# Side-chain replacements in a minibinder against an SgcJ/EcaC family oxidoreductase

The target is a bacterial SgcJ/EcaC family oxidoreductase.

Target sequence: MSANTDLVDAFVEAWAAKDVERIMGFFAPDAVYTNMPIDPPNEGLEAIRKTIEGFVGMAQRIEFVVKHTTENANGVVMNERIDRFLVGDKWAEAPVMGVFEIEGGRIKAWRDYFDLAAFQASMA

Starting binder sequence: GKKISAKMKLFILYIDVQRPNIDDEEFMDLLEDALSENEDLEEPVATLLKVNPDSTKKVLERAAKSDGPNADLARRLLARI

Computed backbone of the complex, before any changes:
Amino acid sequence: MSANTDLVDAFVEAWAAKDVERIMGFFAPDAVYTNMPIDPPNEGLEAIRKTIEGFVGMAQRIEFVVKHTTENANGVVMNERIDRFLVGDKWAEAPVMGVFEIEGGRIKAWRDYFDLAAFQASMA
Amino acid sequence: GKKISAKMKLFILYIDVQRPNIDDEEFMDLLEDALSENEDLEEPVATLLKVNPDSTKKVLERAAKSDGPNADLARRLLARI
């Protein structure tokens, strides 16, 4: 376990708490958050907050179930997750591979790679 | 069956509006369909009003004039803007 992987684990817990202010506190001021299949990127705290508020506002519960976490020699954290959103009485979910570039104890870049069609199919 | 809850329809719309070229007609049709359900939709509809205000507002204006289950919600949300 490293400081960077501990930071990403705490970030996942902030999402589970649906705590927008706590989630936002993890980002560098010029951070970029990208949901890769959806594009465009969320550049900067204002755009990131809008996207975070959207997911939090739509789901009754959020669970990012982490399966594996690794960190490379440059301090980049990668985790394999199942992201689950309780919407009404049904869970929408997708397998996700996340990449986190961390600078100064804050997330500078967050990229989530997933199959959008599979995510949409989980909603039927 | 294949019945998708109104809240899930709104989640689908939220995902769709993040894409660069949403279809306004498709958005408004699905939102109207979701608003035909008797379900507590305040938070997700308020979210859509923030992220896609023009098309959401048009649908709410129609709902506010109707006898549908979300006419009162539509009036309340429109009164805030």

All structures and outcomes here are computed, and none of the binders has been made or assayed.

## Round 1: E43M

E43M, in binder helix 3, ranks worse than the starting design, which remains the reference, the best design so far. Glutamate and methionine both lie against target G57. The replacement thus removes a charge without finding a new hydrophobic partner, which may explain the loss.

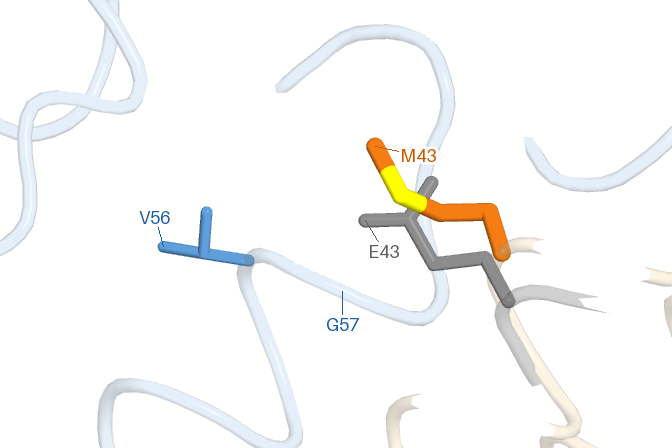
E43M beside target V56 and G57, with the old side chain gray, the new one orange and target residues blue, as in all close-ups. Here and below, any dashes link polar atoms that lie close in one sampled model; the text counts only contacts that most of the models share.

## Round 2: T47V

T47V, also in helix 3, is predicted to stabilize the complex and becomes the reference. Valine has a methyl where threonine has a hydroxyl, and it adds target G57 to existing contacts with G54 and M58. A nonpolar side chain probably suits this surface of glycines and methionine.

Helix 1 contacts change too. Binder I15 reaches target M123, binder R19 meets target L116, and binder D16 hydrogen-bonds to target Q120, while binder M8 loses target A92.

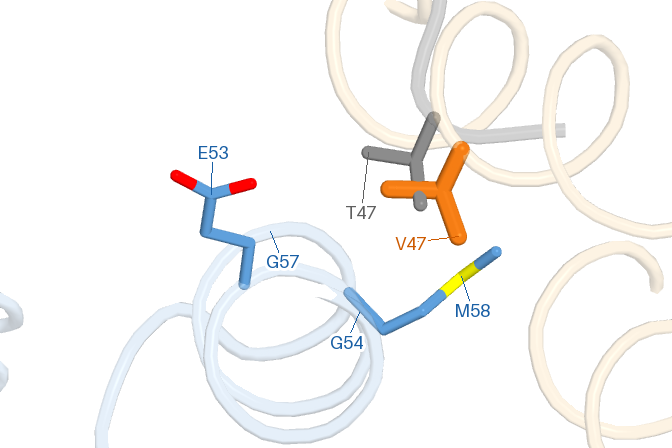
T47V with target E53, G54, G57 and M58.

## Round 3: P20G

With P20G, in the loop after binder helix 1, predicted affinity rises, and the replacement is kept. Neither residue has a lasting contact with the target, and binder I15 loses target M123, so the contacts do not explain the gain. Glycine may let the loop adopt a less strained conformation.

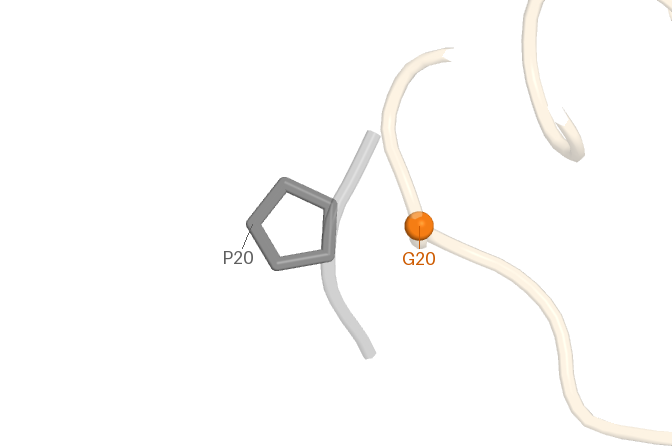
P20G, with no target residue near enough to show.

## Round 4: Y14F

Y14F, in helix 1, leaves predicted affinity about the same and is not adopted. Either ring rests on target G54, F55 and M58, suggesting that the hydroxyl contributes little in this reference. Elsewhere, binder L10 meets target M58 and binder Q18 hydrogen-bonds to target T51, while binder I15 loses target F119.

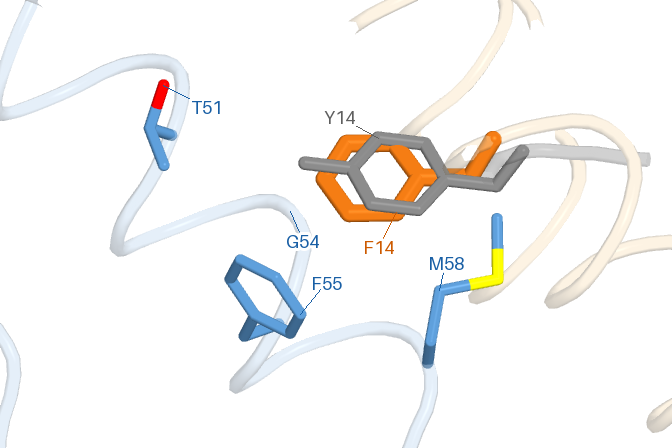
Y14F among target T51, G54, F55 and M58.

## Round 5: D29E

The helix 2 replacement D29E ranks about level with the reference, which stands. The side chain grows longer but keeps its charge, and neither version makes steady contact with the target.

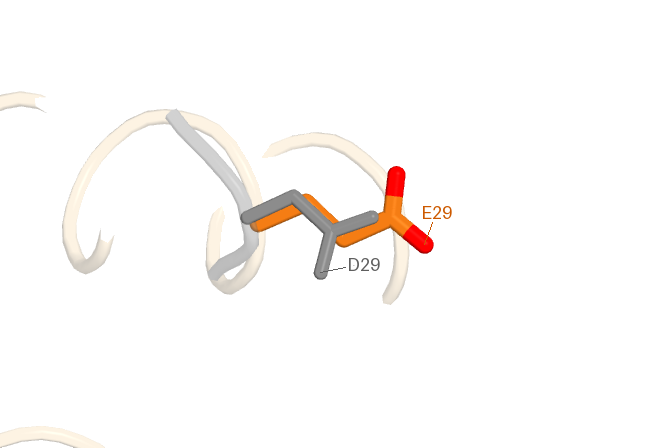
D29E, with no target residue within drawing range.

## Round 6: F11Y

F11Y is predicted to destabilize the complex severely and is discarded. In the reference, F11 projects from binder helix 1 into a hydrophobic pocket formed by target F55, M58, F85, V87, A92, F119 and M123. With tyrosine, the binder cannot be placed reliably, so its contacts are unknown. The pocket probably lacks either room or a hydrogen-bond partner for the added hydroxyl.

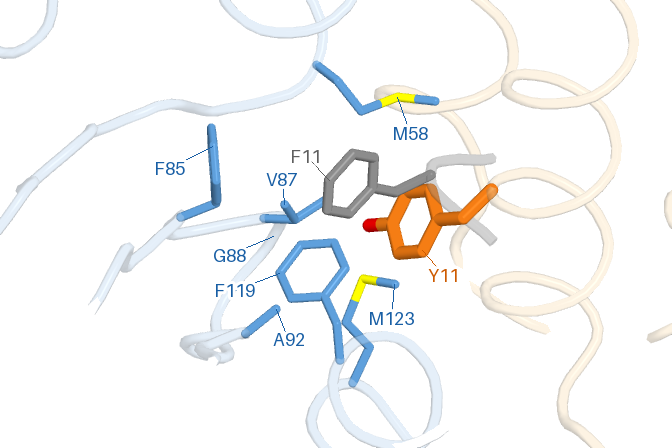
F11Y amid target residues including M58, F85, V87, F119 and M123.

## Round 7: M8E

Predicted affinity falls with M8E, in helix 1, so methionine stays. Binder M8 touches target V87, K90 and M123; glutamate keeps V87 and forms a salt bridge with K90 but loses M123. Binder F11 also loses target A92, while binder I15 gains target L116. The new charge pair apparently does not repay the loss of nonpolar contact at the pocket's edge.

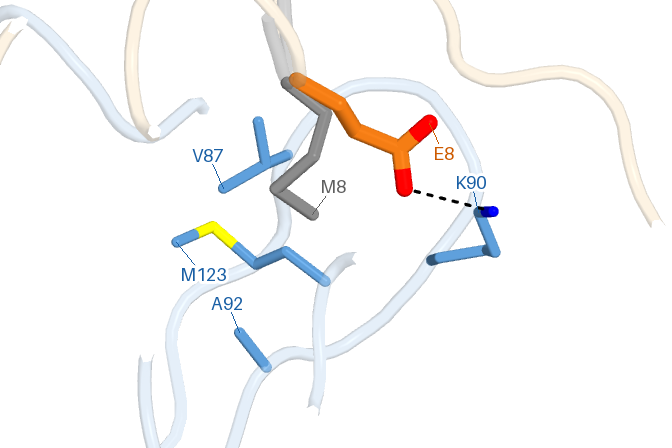
M8E with target V87, K90, A92 and M123.

## Round 8: Q18F

Q18F ranks far worse and is dropped. The glutamine, late in binder helix 1, only grazes target I38, D39 and T51, and the variant has no dependable binding arrangement. A rigid aromatic ring may be too bulky for the space available.

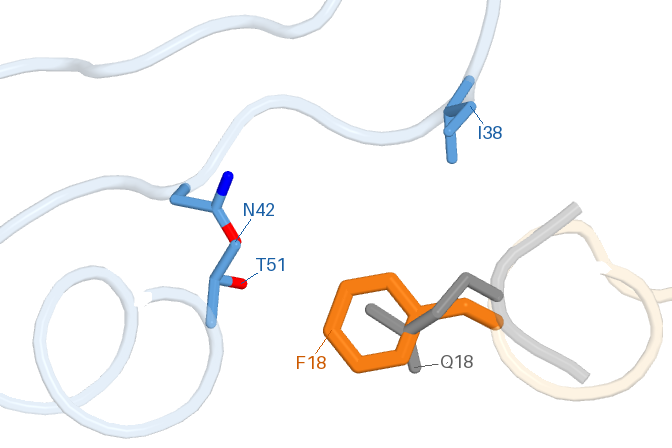
Q18F laid onto the reference pose, near target I38, N42 and T51.

## Round 9: F11L/Y14R/R19Y/K50Y

With F11L/Y14R/R19Y/K50Y, predicted affinity falls steeply, and the reference is retained. The variant's position on the target is uncertain. The replacements remove binder F11's ring from the pocket, put a charge where binder Y14 covered target F55 and M58, and change the residue facing target L116. They also remove the salt bridge from binder K50, in helix 3, to target E53. Any of these could contribute to the loss.

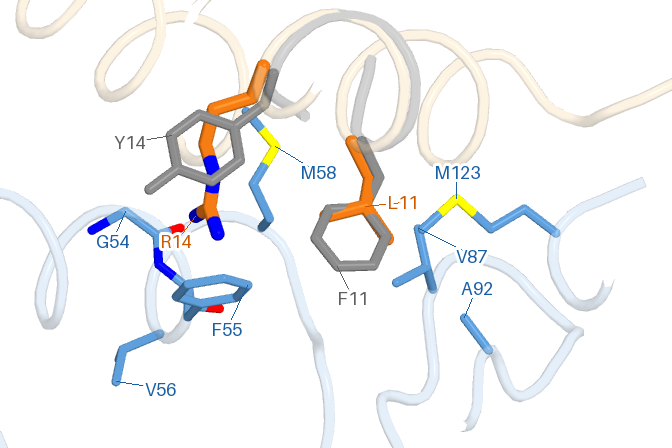
F11L and Y14R laid onto the reference pose, with target residues including F55, M58, V87 and M123.

## Round 10: K7P/Q18M/R19L/E43D

K7P/Q18M/R19L/E43D ranks better, and the whole set enters the reference. In helix 1, binder M18 settles against target I38 and F55, where glutamine made only marginal contact, and binder L19 keeps target L116 while adding I38. Binder P7 retains target V87 and G88 but gives up lysine's contact with Q60. In helix 3, D43 touches target G57 as glutamate did. Binder I15 loses target F55.

The wider hydrophobic contact around target I38 is a plausible source of the gain, and flexible methionine may fit where phenylalanine seemingly could not. None of these replacements is tested alone, however.

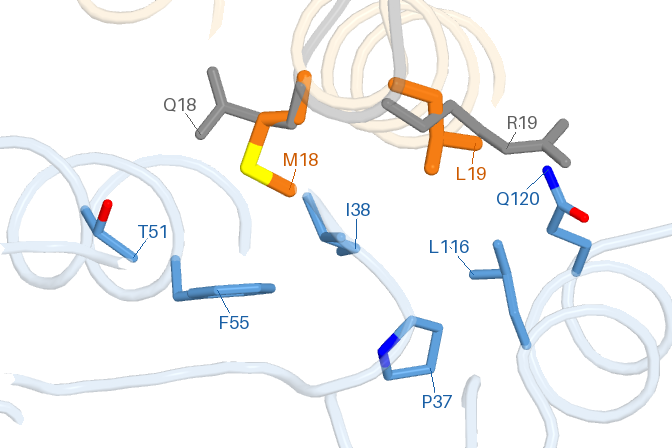
Q18M and R19L with target P37, I38, T51, F55, L116 and Q120.

## Round 11: S55A

S55A has no clear effect on the predicted stability of the complex and is not carried forward. This position in binder helix 4 has no persistent target contact, with or without the hydroxyl.

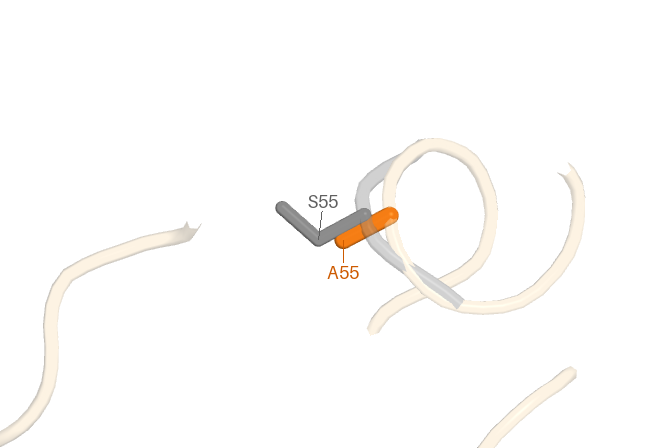
S55A, with no target residue close enough to appear.

## Round 12: F11L/I15A/L19F/P44M

F11L/I15A/L19F/P44M is predicted to destabilize the complex greatly and is set aside. Binder L11 still reaches target M58, V87 and M123, but no longer F55, F85, A92 or F119. Binder I15 lay against target F119 and M123, whereas alanine merely brushes M123.

Binder F19 and M44 keep their predecessors' partners, target I38 and L116 for the first and M58 for the second. Meanwhile, binder M18 loses target I38 and F55, and binder D43 loses target G57. An underfilled pocket is a likely explanation, although the individual effects cannot be separated.

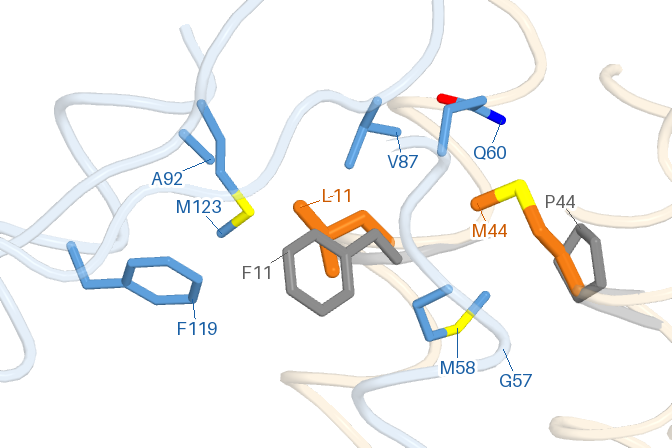
F11L and P44M with target residues including G57, M58, V87, F119 and M123.

## Round 13: D54S

Predicted affinity holds about steady with D54S, so the reference is unchanged. Neither aspartate nor serine consistently engages the target from this site in binder helix 4, and the charge appears dispensable.

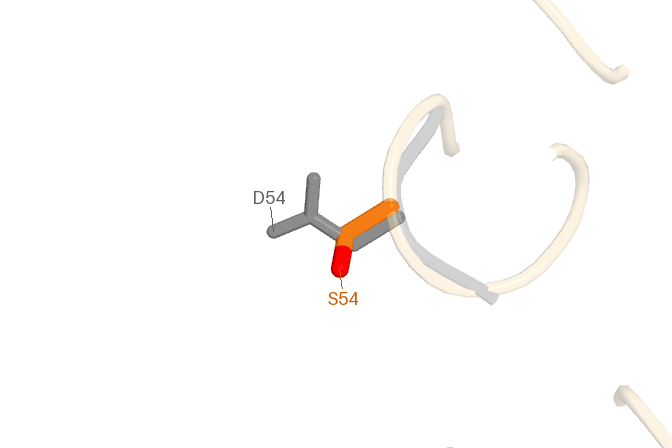
D54S, too far from the target for any of its residues to be drawn.

## Round 14: I4P

I4P, in the binder's N-terminal loop, ranks about the same and is not kept. Isoleucine leans on target A124, whereas proline only skims target M123. This peripheral contact seems to contribute little.

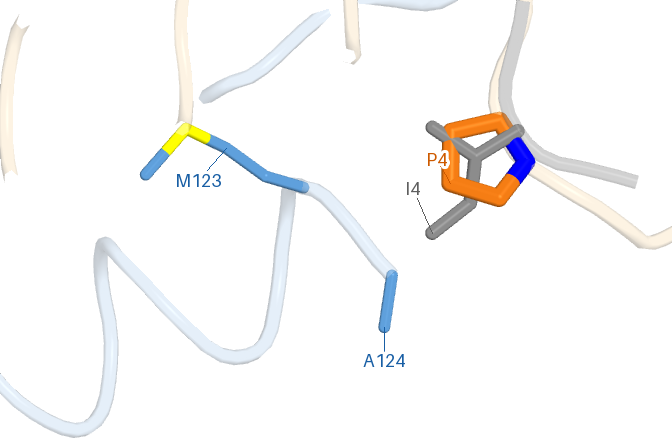
I4P beside target M123 and A124.

## Round 15: F11Y/D16R/M18F/D43L

F11Y/D16R/M18F/D43L brings a large fall in predicted affinity and is rejected. No reliable model of the complex emerges. Tyrosine at binder position 11 and phenylalanine at 18 each ranked far worse alone in an earlier reference, making them likely contributors. The effects of reversing the charge of binder D16, which lightly touched target Q120, and of putting leucine opposite target G57 remain unresolved.

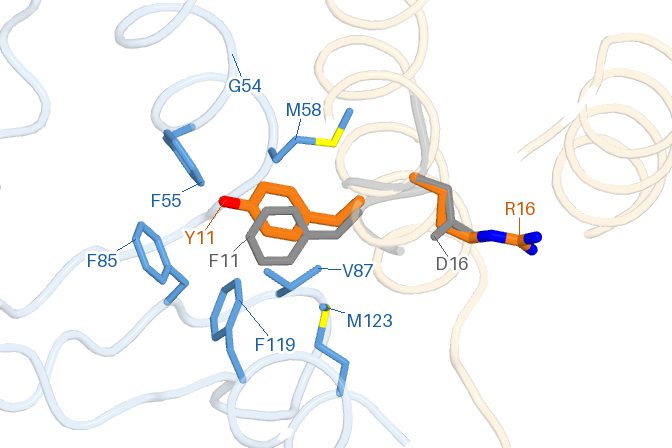
F11Y and D16R laid onto the reference pose, with target residues including F55, M58, F85 and F119.

## Round 16: I4Y/F11I/L19I/K50Y

I4Y/F11I/L19I/K50Y ranks far worse, leaving the reference in place. How this variant would sit on the target is unclear. Isoleucine at binder position 11 probably cannot fill the space that phenylalanine occupies. However, the salt bridge to target E53 is also removed, and the residues facing target A124, I38 and L116 change, so no single cause is established.

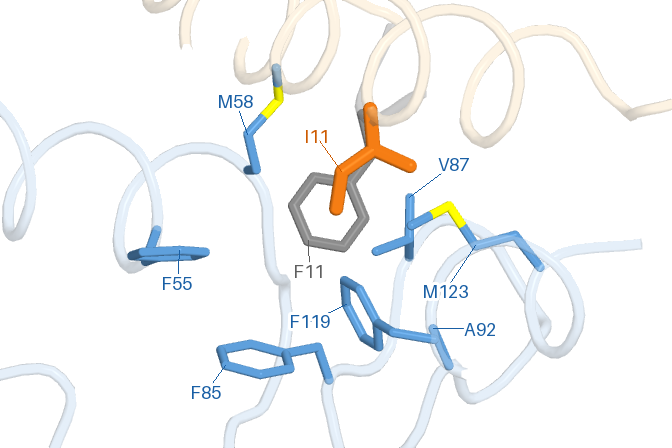
F11I with target F55, M58, F85, V87, A92, F119 and M123.

## The final design and the target's preferences

The best design is the reference from round 10, carrying K7P/Q18M/R19L/P20G/E43D/T47V. It ranks far better than the starting design, and its interface is predicted with confidence.

Final binder sequence: GKKISAPMKLFILYIDVMLGNIDDEEFMDLLEDALSENEDLEDPVAVLLKVNPDSTKKVLERAAKSDGPNADLARRLLARI

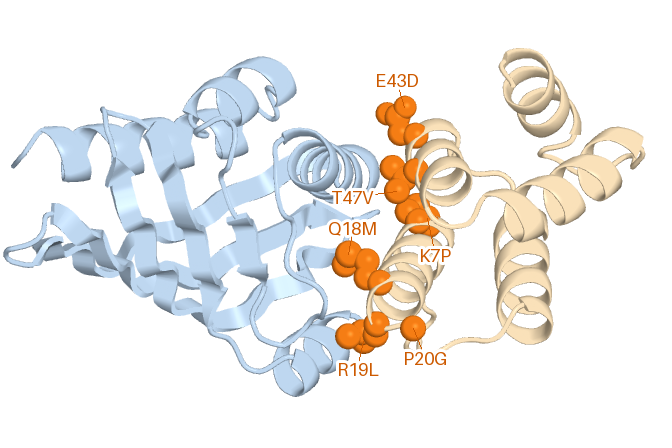
The final complex, with the target pale blue, the binder pale orange and side chains that differ from the start as orange spheres.

The predictions favor a hydrophobic face on binder helix 1, centered on phenylalanine at position 11 in the pocket around target F55, F85, F119 and M123. Tyrosine there is strongly disfavored, and leucine and isoleucine appear only in combinations that rank far worse. Around this anchor, the favored binder has methionine at 8, either tyrosine or phenylalanine at 14, and isoleucine at 15. Methionine at 18 and leucine at 19, supported as part of a set, extend the face to target I38.

On binder helix 3, the predictions favor valine over threonine at 47, against target G54, G57 and M58. The best design also keeps an acidic residue at 43, P44 and L48 against target M58, and a lysine at 50 paired with target E53. Away from the interface, glycine is preferred to proline at binder position 20, while the replacements tried at 29, 54 and 55 make little difference. The changes to avoid in the binder, on these predictions, are glutamate at 8, phenylalanine at 18, methionine at 43 and any of the tested departures from phenylalanine at 11.